The starting design was a 74-residue minibinder directed against the ethyl tert-butyl ether degradation protein EthD from Nostocales.

Target sequence: MKIIVYCKYFNFKNPLDKPKVETFLVNVPQIPKIGETIIVERISLQKQFVIIFEYIVTAVQFNASKESIDSADAQVNAFLNHCWEGTSNFKVTNFLEQ

Starting binder sequence: GEPLEVYAADFIAMLDSPEAARAFFRDNVPGVVDARFAPDGRVELTDERGRVRRARLRLREFDRRRGILKFELN

Folding the sequences together gives this model.
Amino acid sequence: MKIIVYCKYFNFKNPLDKPKVETFLVNVPQIPKIGETIIVERISLQKQFVIIFEYIVTAVQFNASKESIDSADAQVNAFLNHCWEGTSNFKVTNFLEQ
Amino acid sequence: GEPLEVYAADFIAMLDSPEAARAFFRDNVPGVVDARFAPDGRVELTDERGRVRRARLRLREFDRRRGILKFELN
Repeated sequence: MKIIVYCKYFNFKNPLDKPKVETFLVNVPQIPKIGETIIVERISLQKQFVIIFEYIVTAVQFNASKESIDSADAQVNAFLNHCWEGTSNFKVTNFLEQ
Repeated sequence: GEPLEVYAADFIAMLDSPEAARAFFRDNVPGVVDARFAPDGRVELTDERGRVRRARLRLREFDRRRGILKFELN
């Protein structure tokens, strides 16, 4: 299934600035529920530096009017809960903690 | 190492834009006029005299409440 993730990032350096909004597409086995997590690997331009982003879902909006292949099945609101260096645990690899 | 802090939204922009990455290091590391990610996972930093130094950017902490990634530049 294809979903749009909508995430606000607050800019505490300048409190008069509006929060930045990021939207991105992910493929998921099912539409997540409120409180579930979405793990995103973000890779540097040279693909040598990987940061894992953990989002927590706060709202779900189903697309009952999906009429094209370009439409997602749902949109979720999420916030960024945690980040770390490394590879996600969803690949079948010998992942070791440092 | 030198501490660097960046808002998560700005870091995400840096991952897809060499211009955004260059601007971040130029604005936040004294004496740097240019920067790029190197193939070995380091950052190449160019000073005003054209000299290049290589440093490793390591994520130390994420401050969720402020939305800040805290890096160490070695």

All structures were predicted, and all changes in binding were computed from those structures rather than measured.

The binder sat mainly on the target's strands. Its first helix placed F11, I12 and L15 on a largely hydrophobic patch around target F49, I51 and F53. Its third strand lay along target L80 to E85, held by the packing of L59 and F62, a backbone hydrogen bond from L59 and a salt bridge from R58. Each candidate was compared with its parent, the best design at that point.

The first candidate carried R64H, at a loop arginine that packed against target N81 and hydrogen-bonded to it. Predicted binding versus the parent was weaker. No reliable pose emerged, but histidine may have been too short to stand in for arginine.

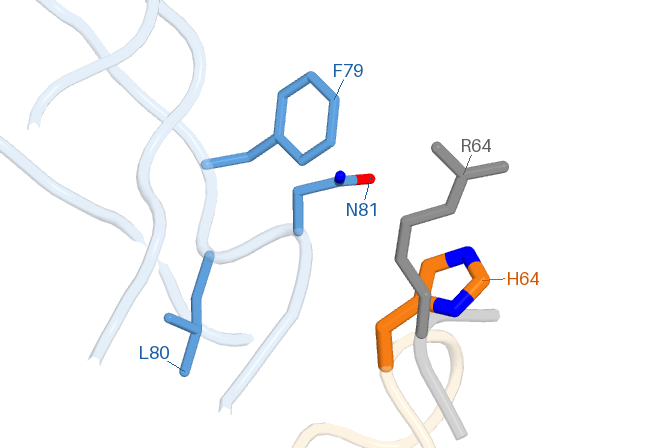
R64H beside target F79, L80 and N81, with the old side chain gray, the new one orange and target residues blue. These views use one predicted model apiece and draw its polar contacts as dashes; the text follows the consensus of the predictions, so the two can differ.

I12W replaced a helix residue nestled among target Y9, E22, R42 and F53. Following this replacement, the binder was predicted to bind more weakly. It could not be placed with confidence, and the indole was probably too large for the site.

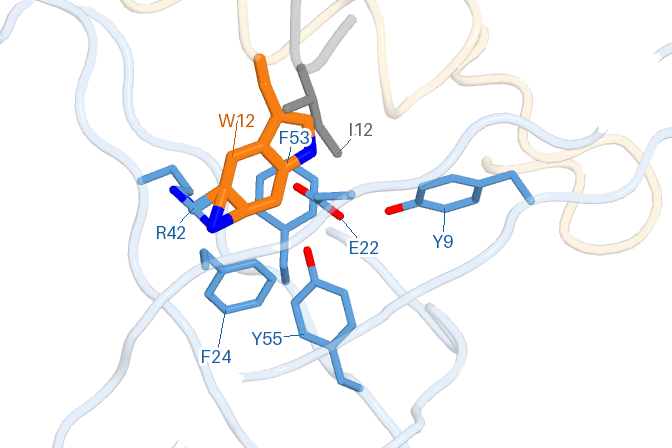
I12W among target Y9, E22, R42 and F53.

D16W altered a residue in the same helix that only grazed target L45. This binder was a weaker predicted hit than the parent. Its pose was uncertain, leaving no contacts to explain the result.

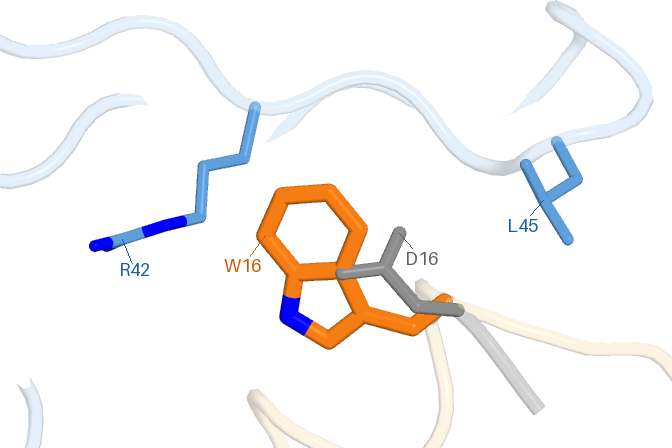
D16W with target R42 and L45.

I12F+A38V+R56P changed the packed isoleucine, a first-strand alanine that brushed target Q46, and a third-strand arginine with no stable target contact. Predicted affinity went sharply down, and no dependable pose was found. Crowding at position 12 or disruption of the strand by proline could have been responsible, but the effects were not separated.

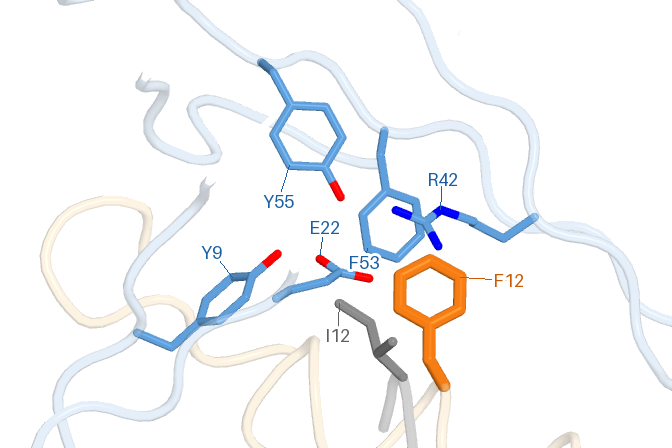
I12F among target Y9, E22, R42 and F53.

L59I altered the strand residue that lay against target I51, C83, W84 and E85 and made a backbone hydrogen bond to the last of these. The candidate was predicted to underperform the parent. Its placement was unresolved, although a side chain that branches next to the backbone may have fitted this site poorly.

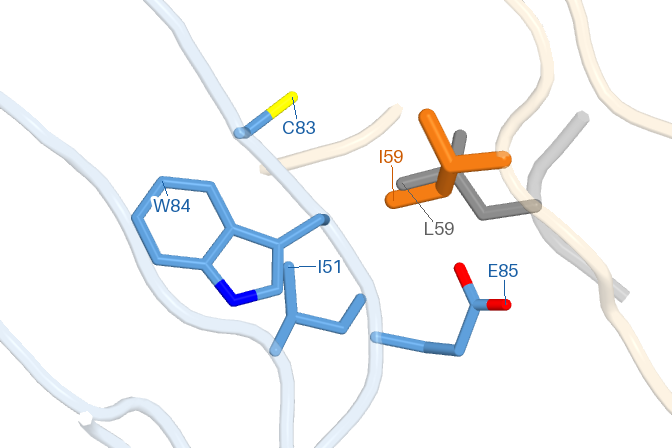
L59I with target I51, C83, W84 and E85.

In the first strand, F37T+P39T replaced a phenylalanine that skimmed target Q46 and a proline with a backbone hydrogen bond to target Q48. Modelled binding was on par with that of the parent, which was retained. T37 packed against target L45 and Q46 and hydrogen-bonded to Q46, while T39 kept only glancing contacts, so gain and loss may have cancelled.

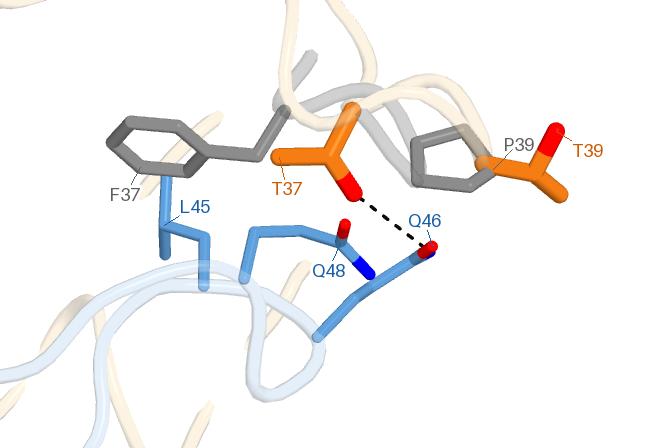
F37T+P39T near target L45, Q46 and Q48.

D10G+L57I removed a helix aspartate salt-bridged to target K20 and changed a strand leucine resting on target F49. Against the parent, computed binding was far weaker. There was no trustworthy pose. The missing charge, the flexibility of glycine in a helix and the altered branching at position 57 were all possible causes.

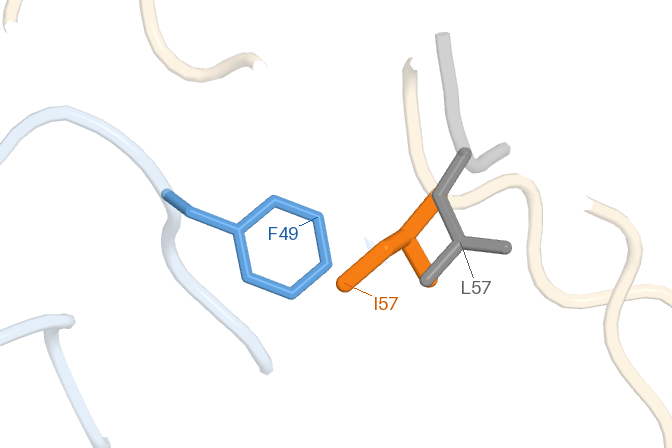
L57I beside target F49.

G1S+Y7E+R54E changed a loop tyrosine lying against target F12 and K13, along with two residues that made no lasting target contact. With these replacements, the binder was expected to bind about as strongly as before, and the starting design remained the parent. E7 formed a salt bridge with target K20 but sat near the like charge of target D17. That repulsion, together with lost packing of binder F11 on target F53 and binder F71 on target F49, may have offset the new pair.

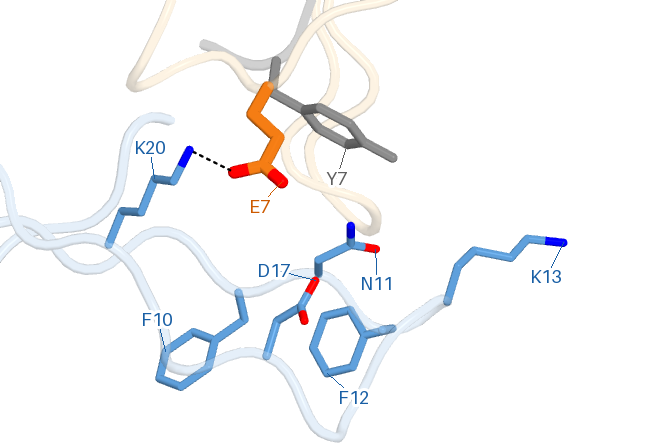
Y7E with target F12, K13, D17 and K20.

Y7L alone replaced the same tyrosine at target F12 and K13. The resulting binder was a far stronger predicted hit and became the parent. L7 packed against target N11 instead. A smaller, uncharged side chain may have suited this target loop, although the contact change hardly accounted for the size of the gain.

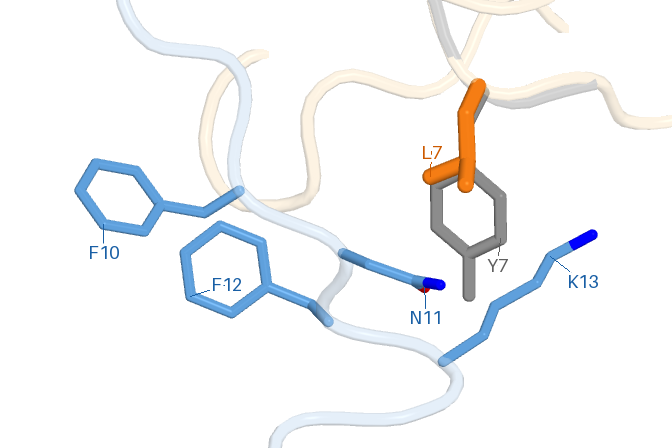
Y7L beside target F10, N11, F12 and K13.

E2R reversed the charge of a loop residue with no persistent target contact. Computed affinity went down. R2 did not engage the target either. Elsewhere, binder F37 gained packing on target Q46 and binder R64 a hydrogen bond to target N81, while binder I12 lost target Y9. Any effect was presumably indirect.

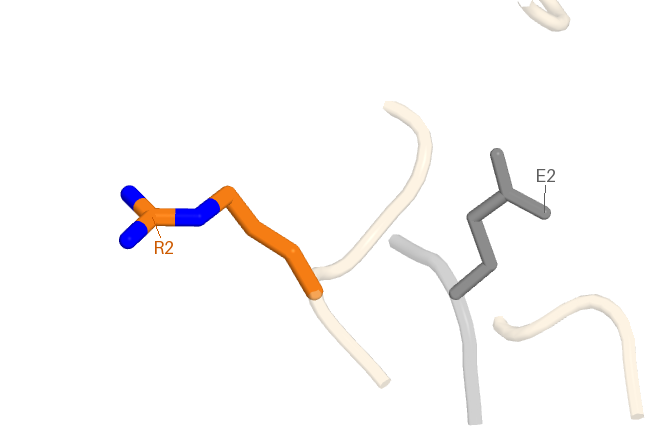
E2R, with the old binder laid onto the new pose and no target residue near enough to draw.

F11L+L57F exchanged residue types between a helix position touching target F49, I51 and F53 and a strand position touching target F49. This candidate was predicted to outbind the parent, and both replacements were carried forward. L11 kept target I51 and F53, and F57 covered target F49. Binder E5 and L15 gained backbone hydrogen bonds to target K13 and L45, respectively, although binder I12 and L59 each lost some packing. Moving the aromatic bulk may have let the helix settle more favorably, but neither replacement was tested alone.

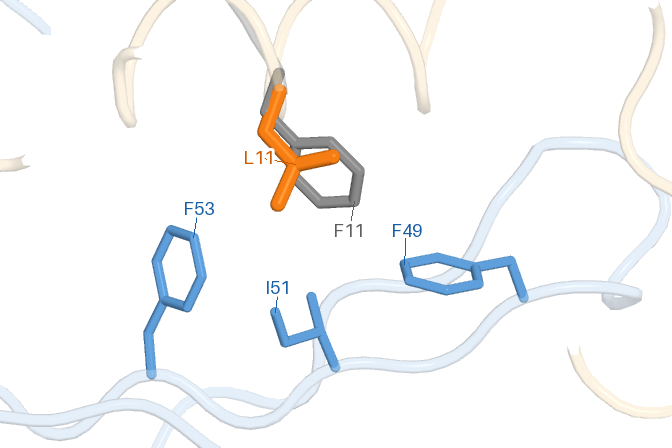
F11L against target F49, I51 and F53.

A21I+R42F+L69P changed binder residues in the second helix and second strand that had no regular target contact, plus a fourth-strand leucine on target C83. Binding was predicted to be stronger than that of the parent, and all three replacements were kept. I21 remained off the interface, F42 just reached target F49, and P69 still met target C83. Binder I12 regained target E22, and binder L15 shifted from target F49 to I51 and F53. This suggested a reseating of the first helix that could not be assigned to any single replacement.

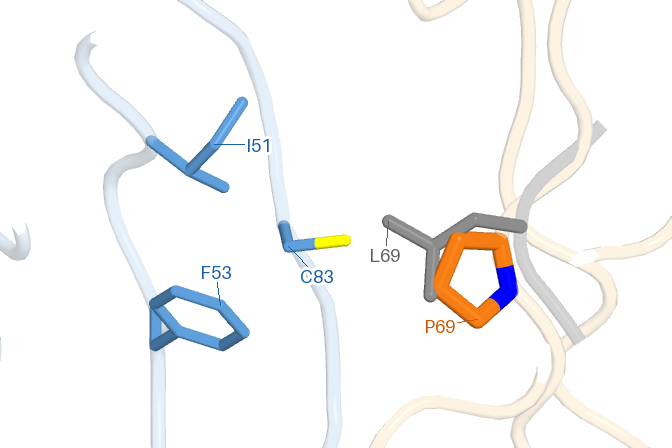
L69P with target I51, F53 and C83.

I12V removed one carbon from the side chain contacting target Y9, E22, R42 and F53. Relative to the parent, predicted binding was weaker. Of those residues, V12 reached only F53. Together with the tryptophan and phenylalanine candidates, this pointed to a site closely matched to the size of isoleucine.

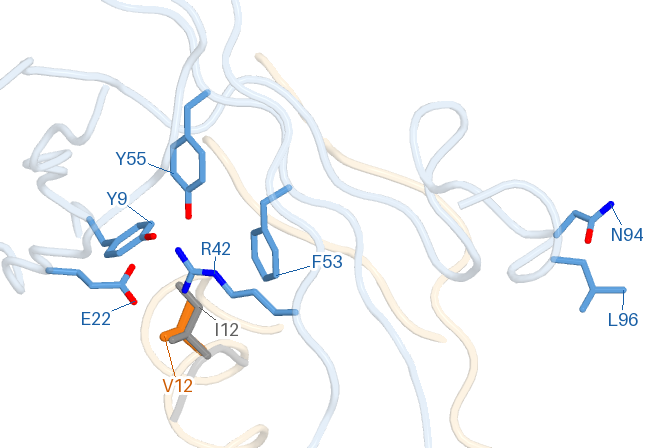
I12V among target Y9, E22, R42 and F53.

A8L+L11I altered helix residues that rested on target Y9 and F53, respectively. After these replacements, the binder was modelled as binding far more weakly. L8 touched target Y9 and L80, while I11 moved to target F49. Binder A9, I12 and L15 lost target Y9, R42 and I51, respectively. Added bulk, altered branching or both had probably displaced the helix.

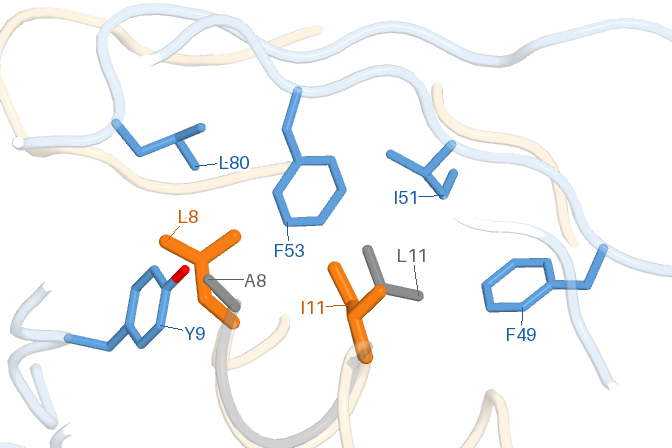
A8L+L11I with target Y9, F49, I51, F53 and L80.

R64K replaced the loop arginine, which in this parent leaned on target H82. The binder was a comparable predicted hit, and the replacement was not adopted. K64 made the same contact, suggesting that a long, positively charged side chain sufficed where histidine, in an earlier parent, had not.

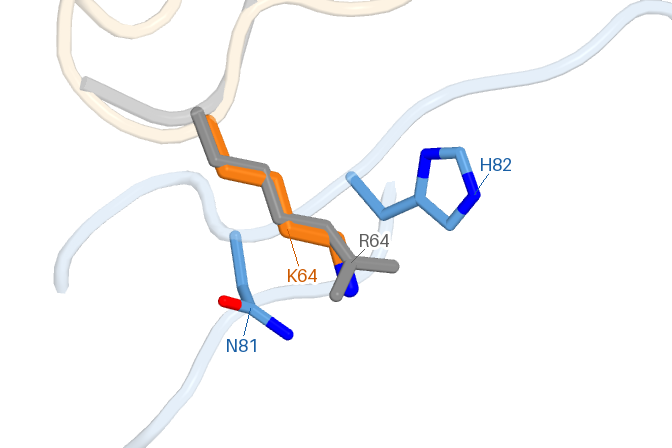
R64K beside target N81 and H82.

F42L+F57Y changed two binder phenylalanines at target F49, the first in marginal contact and the second packed against it. Modelled affinity fell steeply. L42 had no consistent target contact, while Y57 touched target F49 and E85. Binder A9 lost target Y9, and binder I12 lost target E22 and R42. The added hydroxyl or the missing ring may have shifted the binder at the expense of helix packing.

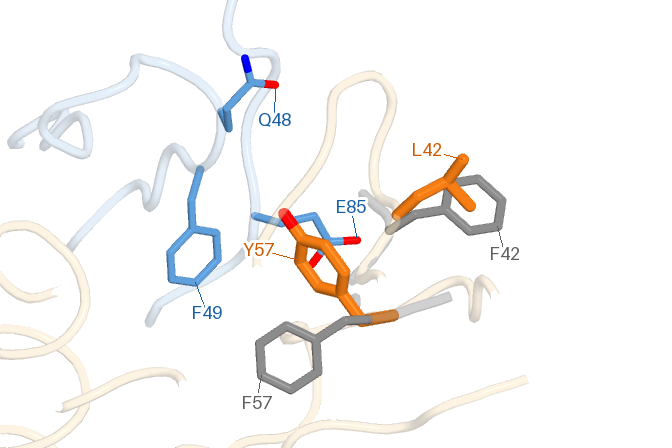
F42L+F57Y near target Q48, F49 and E85, with the old binder laid onto the new pose.

L15W+A38F replaced a helix leucine that contacted target R42, S44, I51 and F53, and a strand alanine that grazed target Q48. The candidate was expected to underperform the parent. W15 kept the backbone hydrogen bond with target L45, added one to the backbone of target R42 and reached target I43 and F49, but left F53. F38 made only light contacts. Binder P18 lost its packing on target L45, and binder F37 its backbone hydrogen bond to target Q48, so the larger side chains may have cost their neighbors more than they added.

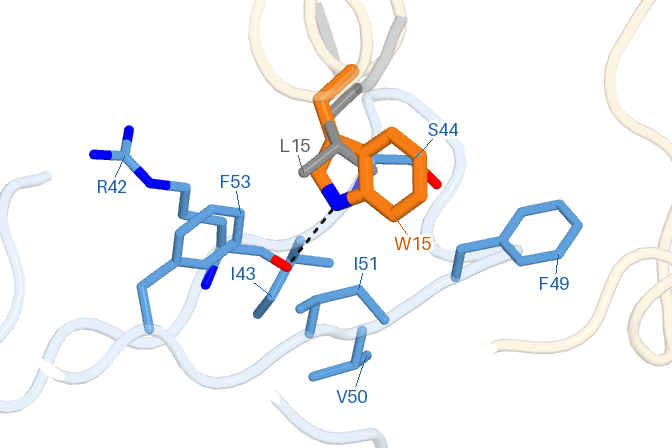
L15W among target R42, I43, S44, F49, I51 and F53.

The best design overall carried Y7L+F11L+A21I+R42F+L57F+L69P. It had a confidently modelled interface and was predicted to bind far more strongly than the starting design.

Final binder sequence: GEPLEVLAADLIAMLDSPEAIRAFFRDNVPGVVDARFAPDGFVELTDERGRVRRARFRLREFDRRRGIPKFELN

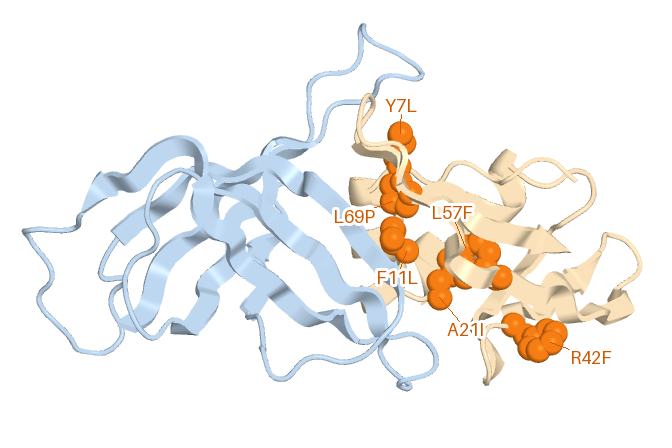
The final complex, with the target pale blue, the binder pale orange and side chains that differ from the start shown as orange spheres.

The predictions favored a first helix with small or medium aliphatic side chains facing the target: alanine at 8 against target Y9, leucine at 11 on target F53, isoleucine at 12 among target Y9, E22, R42 and F53, and leucine at 15 across target R42, S44, I51 and F53. Leucine at binder position 7, beside target N11 and K13, gave the only gain traceable to a single replacement. On the third strand, the favored arrangement was phenylalanine at 57 on target F49, introduced together with leucine at 11, and leucine at 59 against target I51 and C83 to E85. Binder R58 paired with target E85 and binder F62 covered target L80 to C83, although neither was varied. Position 64 accepted arginine or lysine, and backbone hydrogen bonds to target K13, L45, Q48 and E85 supplemented the packing.

The predictions disfavored resizing binder I12, as well as isoleucine at 59, histidine at 64, tryptophan at 16 and arginine at 2. Combinations that enlarged position 8 or 15, put glycine at 10 or placed tyrosine at 57 also fared poorly. New contacts tended not to improve predicted binding when they disturbed the existing fit of the helix.